The binder covers a mostly helical patch of its target, a DUF1992 domain-containing protein from Chloroflexota. The patch mixes nonpolar and aromatic side chains with charged ones, and takes in a short stretch much further along the chain.

Target sequence: MDQQIRDAQERGDFDNLPGKGKPLNLEGNPYASDREMAFKILRDAGYAPEWIELDKAIRGHLEQARAALSRSWAWYRASLERLAQRSDAWAEGERCRLQDGWQRAVDAFQAEVKAINADIDELNLKVPSSRFQRARLDAARELEQLTDQGT

Starting design, a 73-residue minibinder: MEEHLRGKSRESVLNALEILIDVAEAVAEQFPDDEEKREAIYRIFEEALRLYFERFGPSPEAERLLERFRKLR

The predicted pose of the binder on its target:
């Protein structure tokens, strides 16, 4: 996945994205960090049923997918900035290529979210209580939040 | 266990304790006849709660968690 995203970035293009005034306290939820601490305590003490291992895998997969998209976004915006003062035909061609690459990164991220949501569906069948279920991800919302963080 | 709690705030440890007792309650409900599985989780919670009291002293929140645990056992 990362290799395909990097290849797209080298040839890519870009999208206009919304980015104004969004309330964004989603990834900094202190309870999510405390949940991870509790599950690590359980795993280290030898209590690691399938649903706890699956929960860890989901979190890791999401962290990796978000990190990859974040790197692609940062590279895309920096590339656009380097072209900002040019309007000739070459620069317009480069912007198109950058946008194509960014779109490929978005498509890869959407595929990752689909895979993560399949794992979330499995987790939710295996947890011993509904309080340990995870909500499915919305890829469009994830994209908006990640690109709206001031780049 | 103690390494996981080191450097954490009172509130963070309380939140983790609540999650641990939620797991213990779920295990007790789902596996009422499996004493080994229940006792494993109970020991984990007891140690975490002991470390809380040692580090932070009593609090109303921790006293409620202790009472929930006594009812669970």
């Amino acid at each position: 996945m990362d290799q395909q995203i990097r290849d797209a970035q080298e040839r890519g293009d870009f999208d206009n994205l919304p980015g104004k005034g969004k309330p964004l306290n989603l990834e900094g939820n202190p309870y999510a960090s405390d949940r991870e601490m509790a599950f690590k305590i359980l795993r280290d003490a030898g209590y690691a049923p399938e649903w706890i291992e699956l929960d860890k895998a989901i979190r890791g997969h999401l962290e990796q997918a978000r990190a990859a998209l974040s790197r692609s976004w940062a590279w895309y915006r920096a590339s656009l900035e380097r072209l900002a003062q040019r309007s000739d035909a070459w620069a317009e061609g480069e912007r198109c290529r950058l946008q194509d690459g960014w779109q490929r990164a978005v498509d890869a991220f959407q595929a990752e979210v689909k895979a993560i949501n399949a794992d979330i569906d499995e987790l939710n069948l295996k947890v011993p209580s509904s309080r340990f279920q995870r909500a499915r991800l919305d890829a469009a919302r994830e994209l908006e939040q990640l690109t709206d963080q001031g780049t | 266990m103690e390494e996981h709690l080191r450097g954490k705030s009172r509130e963070s440890v309380l939140n983790a304790l609540e999650i641990l007792i939620d797991v213990a309650e779920a295990v007790a409900e789902q596996f009422p006849d499996d004493e080994e599985k229940r006792e494993a989780i109970y020991r984990i919670f007891e140690e975490a709660l002991r470390l809380y009291f040692e580090r932070f002293g009593p609090s109303p929140e921790a006293e409620r968690l202790l009472e929930r645990f006594r009812k669970l056992r």

All structures and outcomes here are computed, and none has been checked by experiment. Each candidate is compared with the parent, the best design so far, and substitutions are always in the binder.

The first candidate has L to G at position 5, a loop residue grazing the target's M37 and I41, and V to E at position 23, which rests on its L42, Y47 and F132. Does this reduce predicted binding?

Yes, sharply. No reliable bound structure emerges. Burying a charge among nonpolar side chains is a likely cause, though the glycine may contribute.

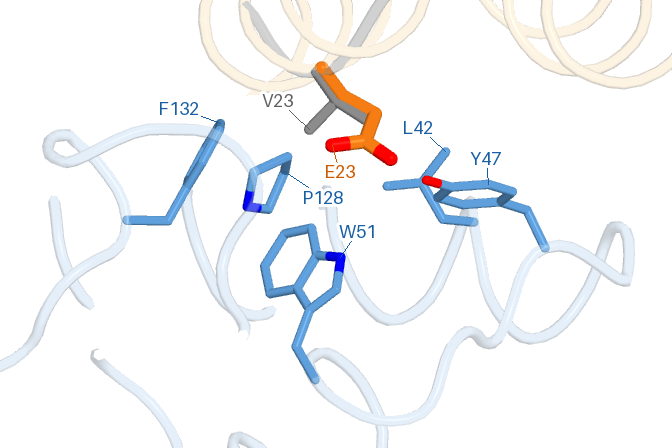
V to E at position 23, laid onto the parent's pose near target L42, Y47 and F132, with the old side chain gray, the new one orange and target residues blue. These views use one predicted model apiece and draw its polar contacts as dashes; a bond that most other predictions lack is treated as absent in the text.

Next come D to N at position 33, which has no lasting target contact, and I to A at position 41, which leans on the target's Y47. Is the predicted effect enhancing, neutral or detrimental?

Detrimental. Neither new residue holds a contact, and the salt bridge from binder E25 to target R131 disappears. Alanine may be too short to reach the tyrosine, but the two substitutions are not separated.

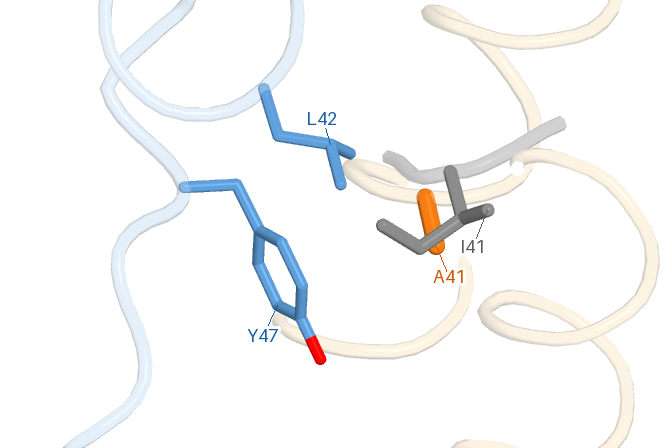
I to A at position 41, with target L42 and Y47.

Would the binder be expected to bind better or worse after V to N at position 23 alone, replacing the valine that meets target L42, Y47 and F132?

Much worse, and it cannot be placed on the target with confidence. Asparagine is uncharged and only a little larger than valine, so the likely trouble is a polar amide shut away from water without hydrogen-bond partners.

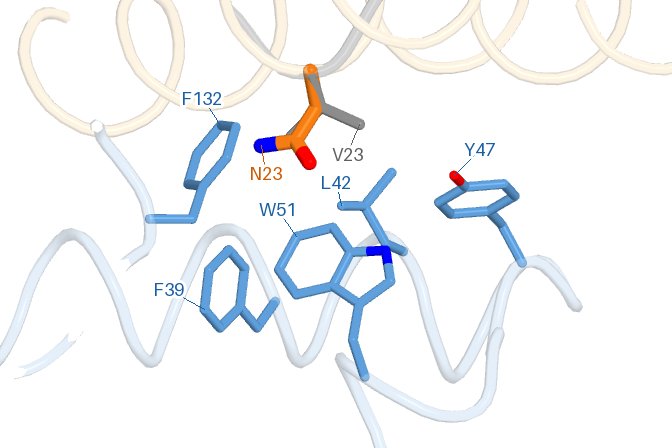
V to N at position 23, laid onto the parent's pose near target L42, Y47, W51 and F132.

Binder S12 hydrogen-bonds to target D34, and binder I41 touches target Y47. How does a candidate with S to T at position 12 and I to M at position 41 compare with the parent in predicted affinity?

It falls far short, with no dependable pose. Threonine keeps the hydroxyl but adds a branch that helices tolerate less well, while methionine is longer and more flexible than isoleucine. Either could disturb the fit.

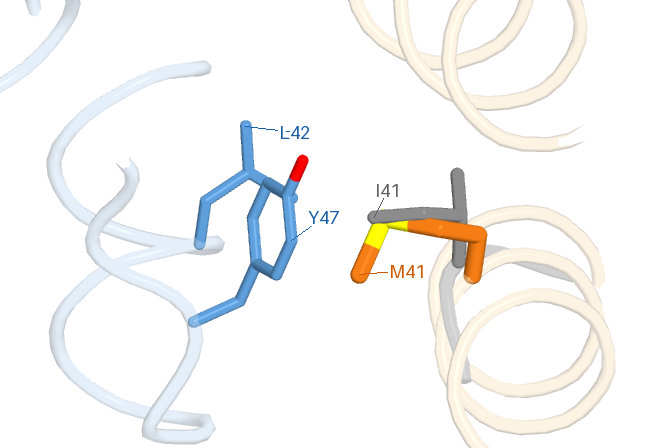
I to M at position 41, with target L42 and Y47.

D to W at position 22 replaces a residue that touches target R131 and F132 and forms a salt bridge with the arginine. K to Y at position 37 replaces one with no stable contact. Might this candidate be expected to bind more poorly?

Yes, poorer binding is expected. The tryptophan keeps both contacts without the salt bridge, and the tyrosine lies against target Y47 and hydrogen-bonds to its backbone. However, the binder shifts, parting its V23 from F132, E25 from R131 and Q30 from P128. The added bulk may pry it off that end of the site.

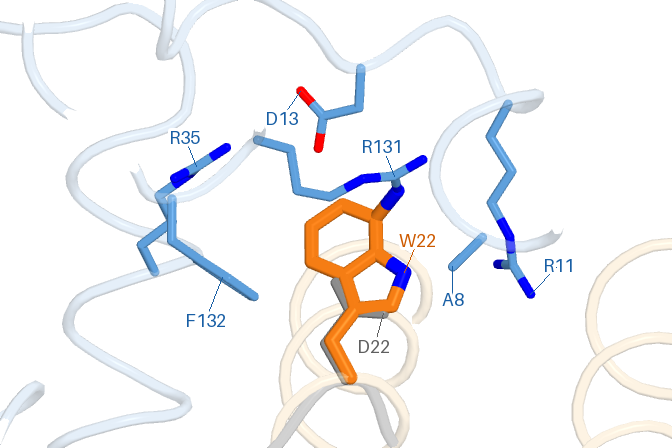
D to W at position 22, with the old binder laid onto the new pose near target R35, R131 and F132.

Is V to K at position 23, together with I to T at position 41, a predicted gain or loss? Both original residues touch target Y47, and the valine also meets L42 and F132.

Seemingly a heavy loss, with no convincing complex. The threonine's share is unknown, but position 23 has now fared badly with acidic, neutral polar and basic side chains, which suggests a need for nonpolar packing.

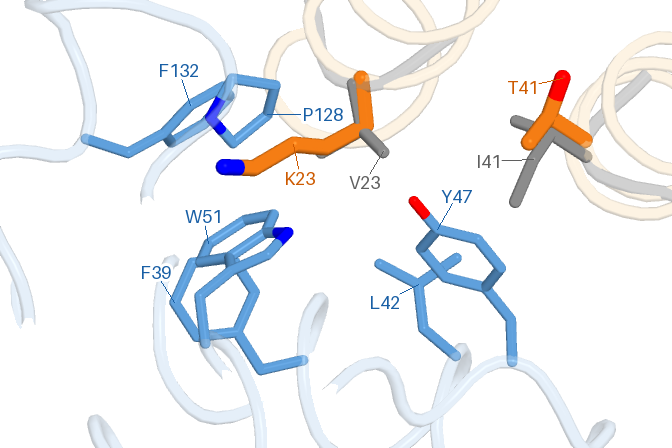
V to K at position 23 and I to T at position 41, laid onto the parent's pose near target L42, Y47 and F132.

Binder L20 sits on target A38 and L42, and binder Q30 on target P128. Does combining L to Y at position 20 with Q to E at position 30 reduce predicted binding?

Yes, it does. The tyrosine keeps leucine's partners and adds target I41, but the glutamate leaves P128, and binder E25 loses its salt bridge. A crowded ring or the new charge could be responsible.

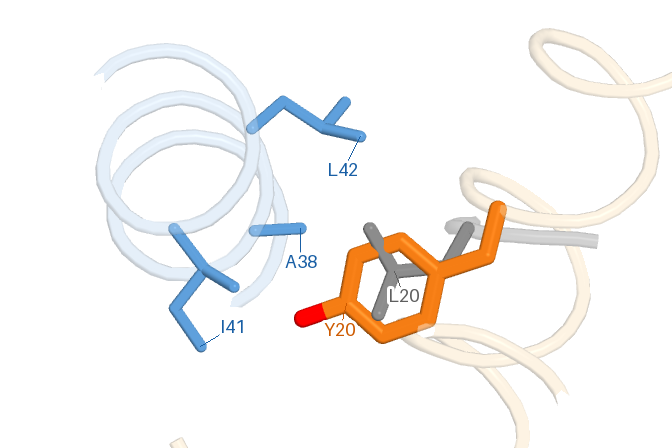
L to Y at position 20, with target A38, I41 and L42.

How would you classify the predicted effect of I to L at position 44, where isoleucine lies against target L42 and A45: enhancing, neutral or detrimental?

Detrimental. Leucine touches the same two residues, and binder I19 even gains target F39, so the contacts do not explain the decline.

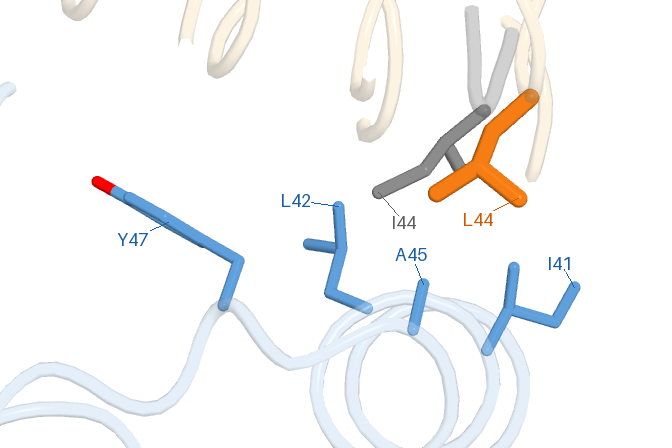
I to L at position 44, with target I41, L42, A45 and Y47.

D to G at position 22 removes the side chain that touches target F132 and pairs with R131, while I to T at position 41 alters a contact with Y47. Would binding be predicted to get better or worse?

Better, and this candidate becomes the parent. Glycine only brushes R131 and F132, threonine still meets Y47, and binder L20 gains target I41. Less bulk may let the helices settle closer. Neither substitution can claim the credit alone, but the salt bridge appears dispensable.

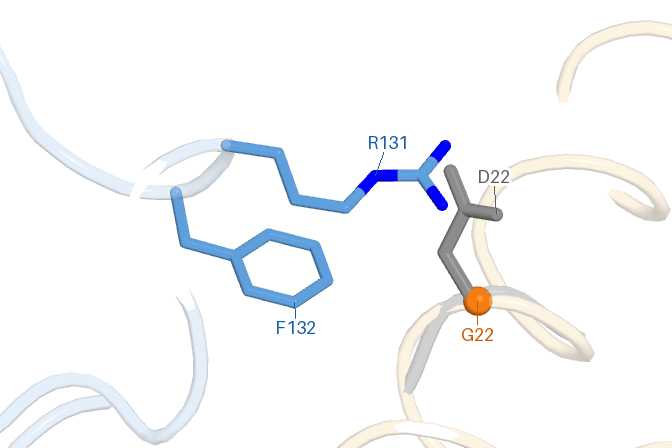
D to G at position 22, with target R131 and F132.

With A to I at position 16, where alanine just skims target D34, M37 and A38, how does predicted affinity compare with the new parent's?

It matches closely, so the parent stays. Isoleucine fits against all three residues, and binder H4 picks up target M37. There seems to be room here, although filling it brings no clear benefit by itself.

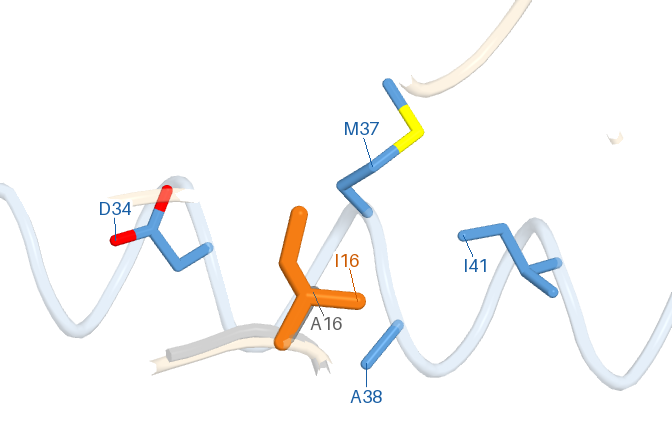
A to I at position 16, with target D34, M37, A38 and I41.

Might Q to A at position 30 plus I to P at position 44 be expected to weaken binding? The glutamine touches target P128, and the isoleucine touches L42 and A45.

No, binding should be similar, and the parent is unchanged. Alanine gives up P128 and proline keeps only A45, while binder A16 gains target M37 and V23 gains W51. These gains may offset the losses. The tolerance is surprising, since proline usually strains a helix.

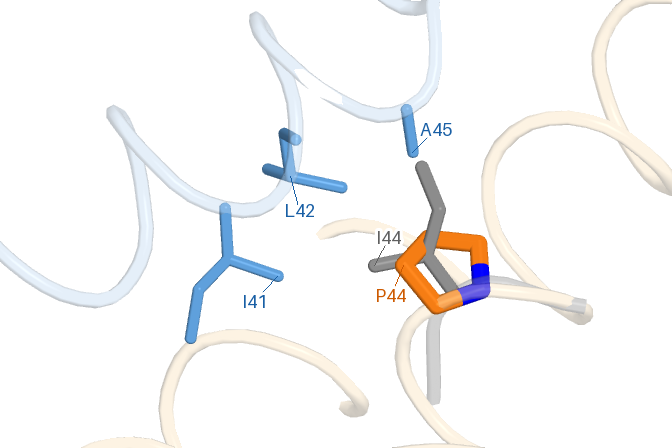
I to P at position 44, with the old binder laid onto the new pose near target I41, L42 and A45.

Binder A26 rests on target P128, and binder T41 on target Y47. In your view, is A to N at position 26 with T to V at position 41 a predicted gain or loss?

Seemingly a large loss. Both contacts survive and the asparagine adds a hydrogen bond to the P128 backbone, but binder Q30 lets go of that proline. Valine resembles threonine in shape, so crowding at position 26 is a plausible, unproven cause.

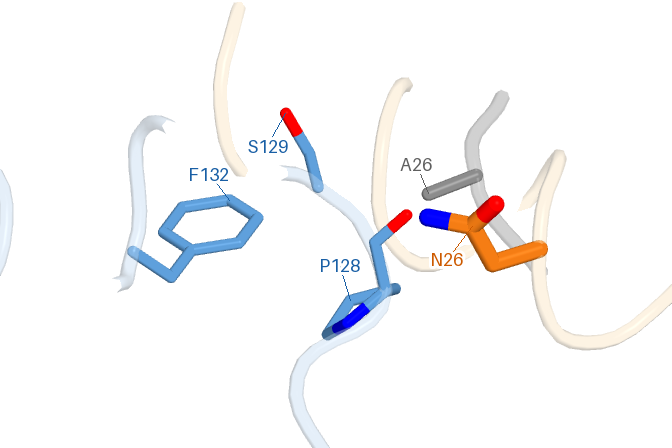
A to N at position 26, with target P128, S129 and F132.

Does Q to E at position 30 alone, changing the glutamine that lies on target P128, reduce predicted binding?

Yes. Glutamate scarcely reaches the proline. Alanine gave up that contact in a candidate that held level, so the negative charge is a likelier problem than the lost packing.

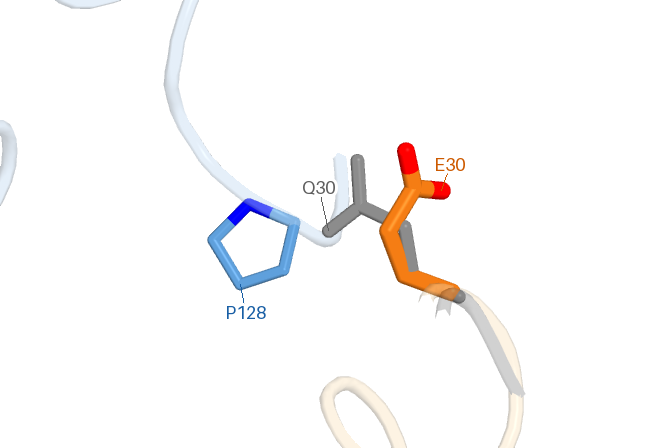
Q to E at position 30, with the old binder laid onto the new pose near target P128.

A to I at position 16 returns, replacing the alanine that skims target D34, M37 and A38, now with T to L at position 41, where threonine meets Y47. Is the predicted effect enhancing, neutral or detrimental?

Enhancing, and both substitutions pass into the new parent. Isoleucine engages those three residues, leucine lies on Y47, and binder H4 gains packing with target M37 and D44. Since the isoleucine alone was neutral, the leucine seems to make the difference, by itself or in partnership. Its nonpolar surface probably suits the aromatic ring better than threonine's hydroxyl does.

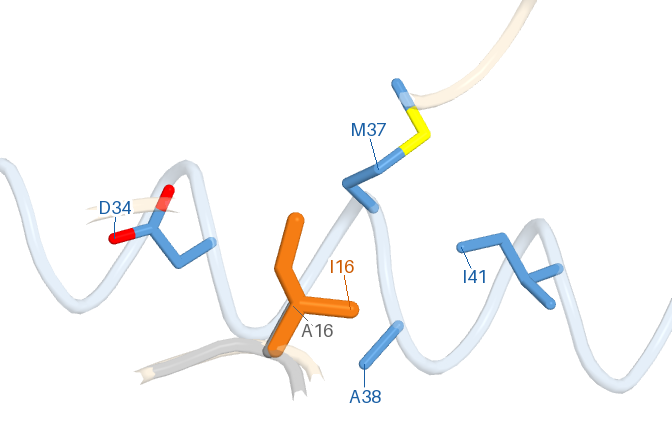
A to I at position 16, with the old binder laid onto the new pose near target D34, M37, A38 and I41.

Would the modelled binder hold on better or worse after L to F at position 20, replacing the leucine set against target A38 and L42?

Far worse. Phenylalanine touches both, along with target I41, but binder H4 loses target K40 and D44, hydrogen bond included. As may have happened with tyrosine, a rigid ring seems to fit poorly and unsettle contacts elsewhere.

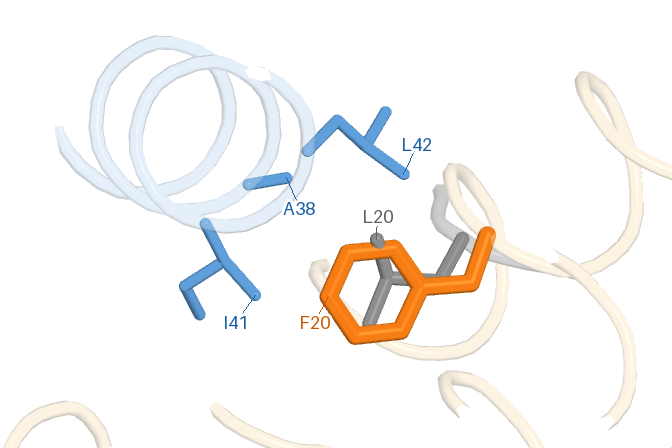
L to F at position 20, with target A38, I41 and L42.

In this parent, binder V23 nestles among target L42, Y47, W51 and F132. How does V to A at position 23 compare in predicted affinity?

It falls well short. Alanine retains only L42. Binder V27 picks up Y47, but binder H4 loses target D44 and binder I44 loses L42. Being nonpolar is apparently not enough, and the side chain must also fill the space.

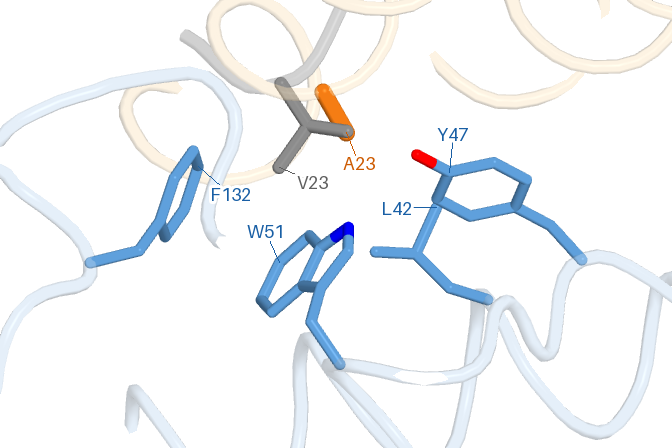
V to A at position 23, with target L42, Y47, W51 and F132.

Might A to I at position 40, where alanine makes no consistent target contact, be expected to weaken binding?

No, it should bind better, and it becomes the parent. Isoleucine makes only glancing contact with target A45 and Y47, while binder V23 loses Y47. It may shield the edge of the interface or steady its own helix, but the contacts offer little explanation.

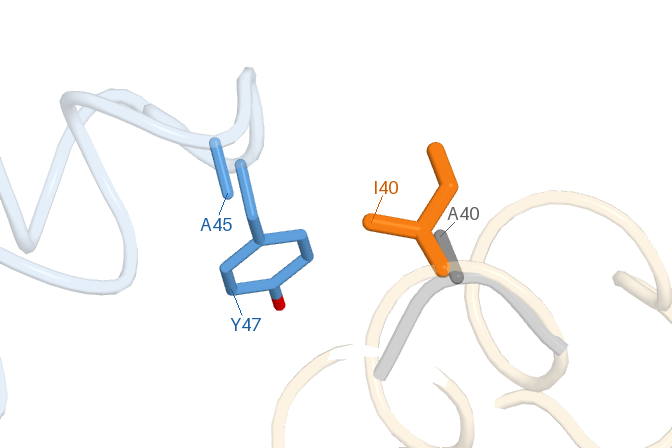
A to I at position 40, with target A45 and Y47.

Binder I16 touches target D34, M37 and A38, and binder I19 touches Y31, R35, A38 and F39. Is I to H at position 16 with I to M at position 19 a predicted gain or loss?

Seemingly a severe loss, leaving no trustworthy pose. A polar ring and a flexible chain replace two branched residues on one helix face, and either could spoil the packing around target A38.

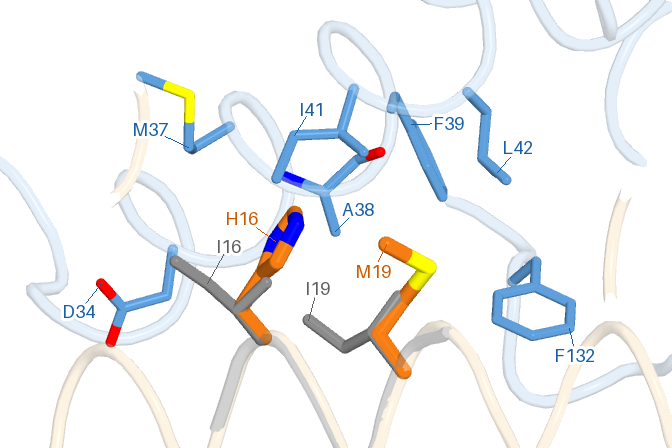
I to H at position 16 and I to M at position 19, laid onto the parent's pose near target D34, M37, A38 and F39.

The best design overall carries A to I at position 16, D to G at position 22, A to I at position 40 and I to L at position 41. It is predicted to bind far better than the start, with a confidently modelled interface.

Final sequence: MEEHLRGKSRESVLNILEILIGVAEAVAEQFPDDEEKREILYRIFEEALRLYFERFGPSPEAERLLERFRKLR

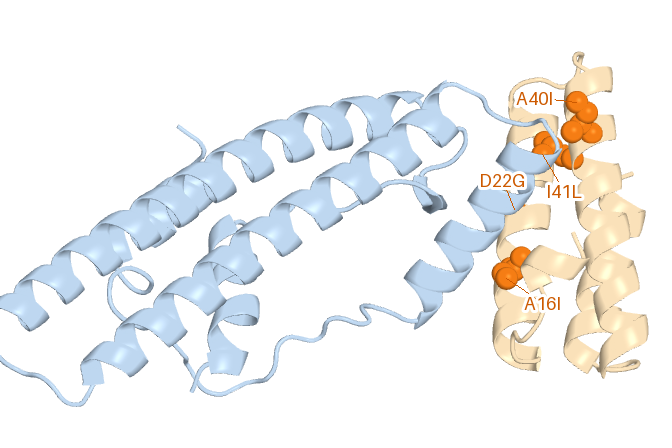
The whole final complex, with the target pale blue, the binder pale orange and side chains that differ from the start as orange spheres.

For this target, the predictions favor a closely fitted aliphatic face on the binder's first helix. Position 23 wants valine against target L42, W51 and F132, and position 20 wants leucine against A38 and L42. Isoleucines at 16 and 19 extend this face around A38. On the second helix, leucine at 41 and isoleucine at 40 are favored near target Y47, and isoleucine does better than leucine at 44.

At the rim, the final model keeps hydrogen bonds from binder H4 to target D44 and from S12 and N15 to target D34. Small residues appear to suit positions 22 and 26, though the evidence comes only from paired substitutions. The predictions argue against polar, charged or undersized residues at 23, aromatic rings at 20 and glutamate at 30, and against assuming that an extra contact or hydrogen bond improves the fit.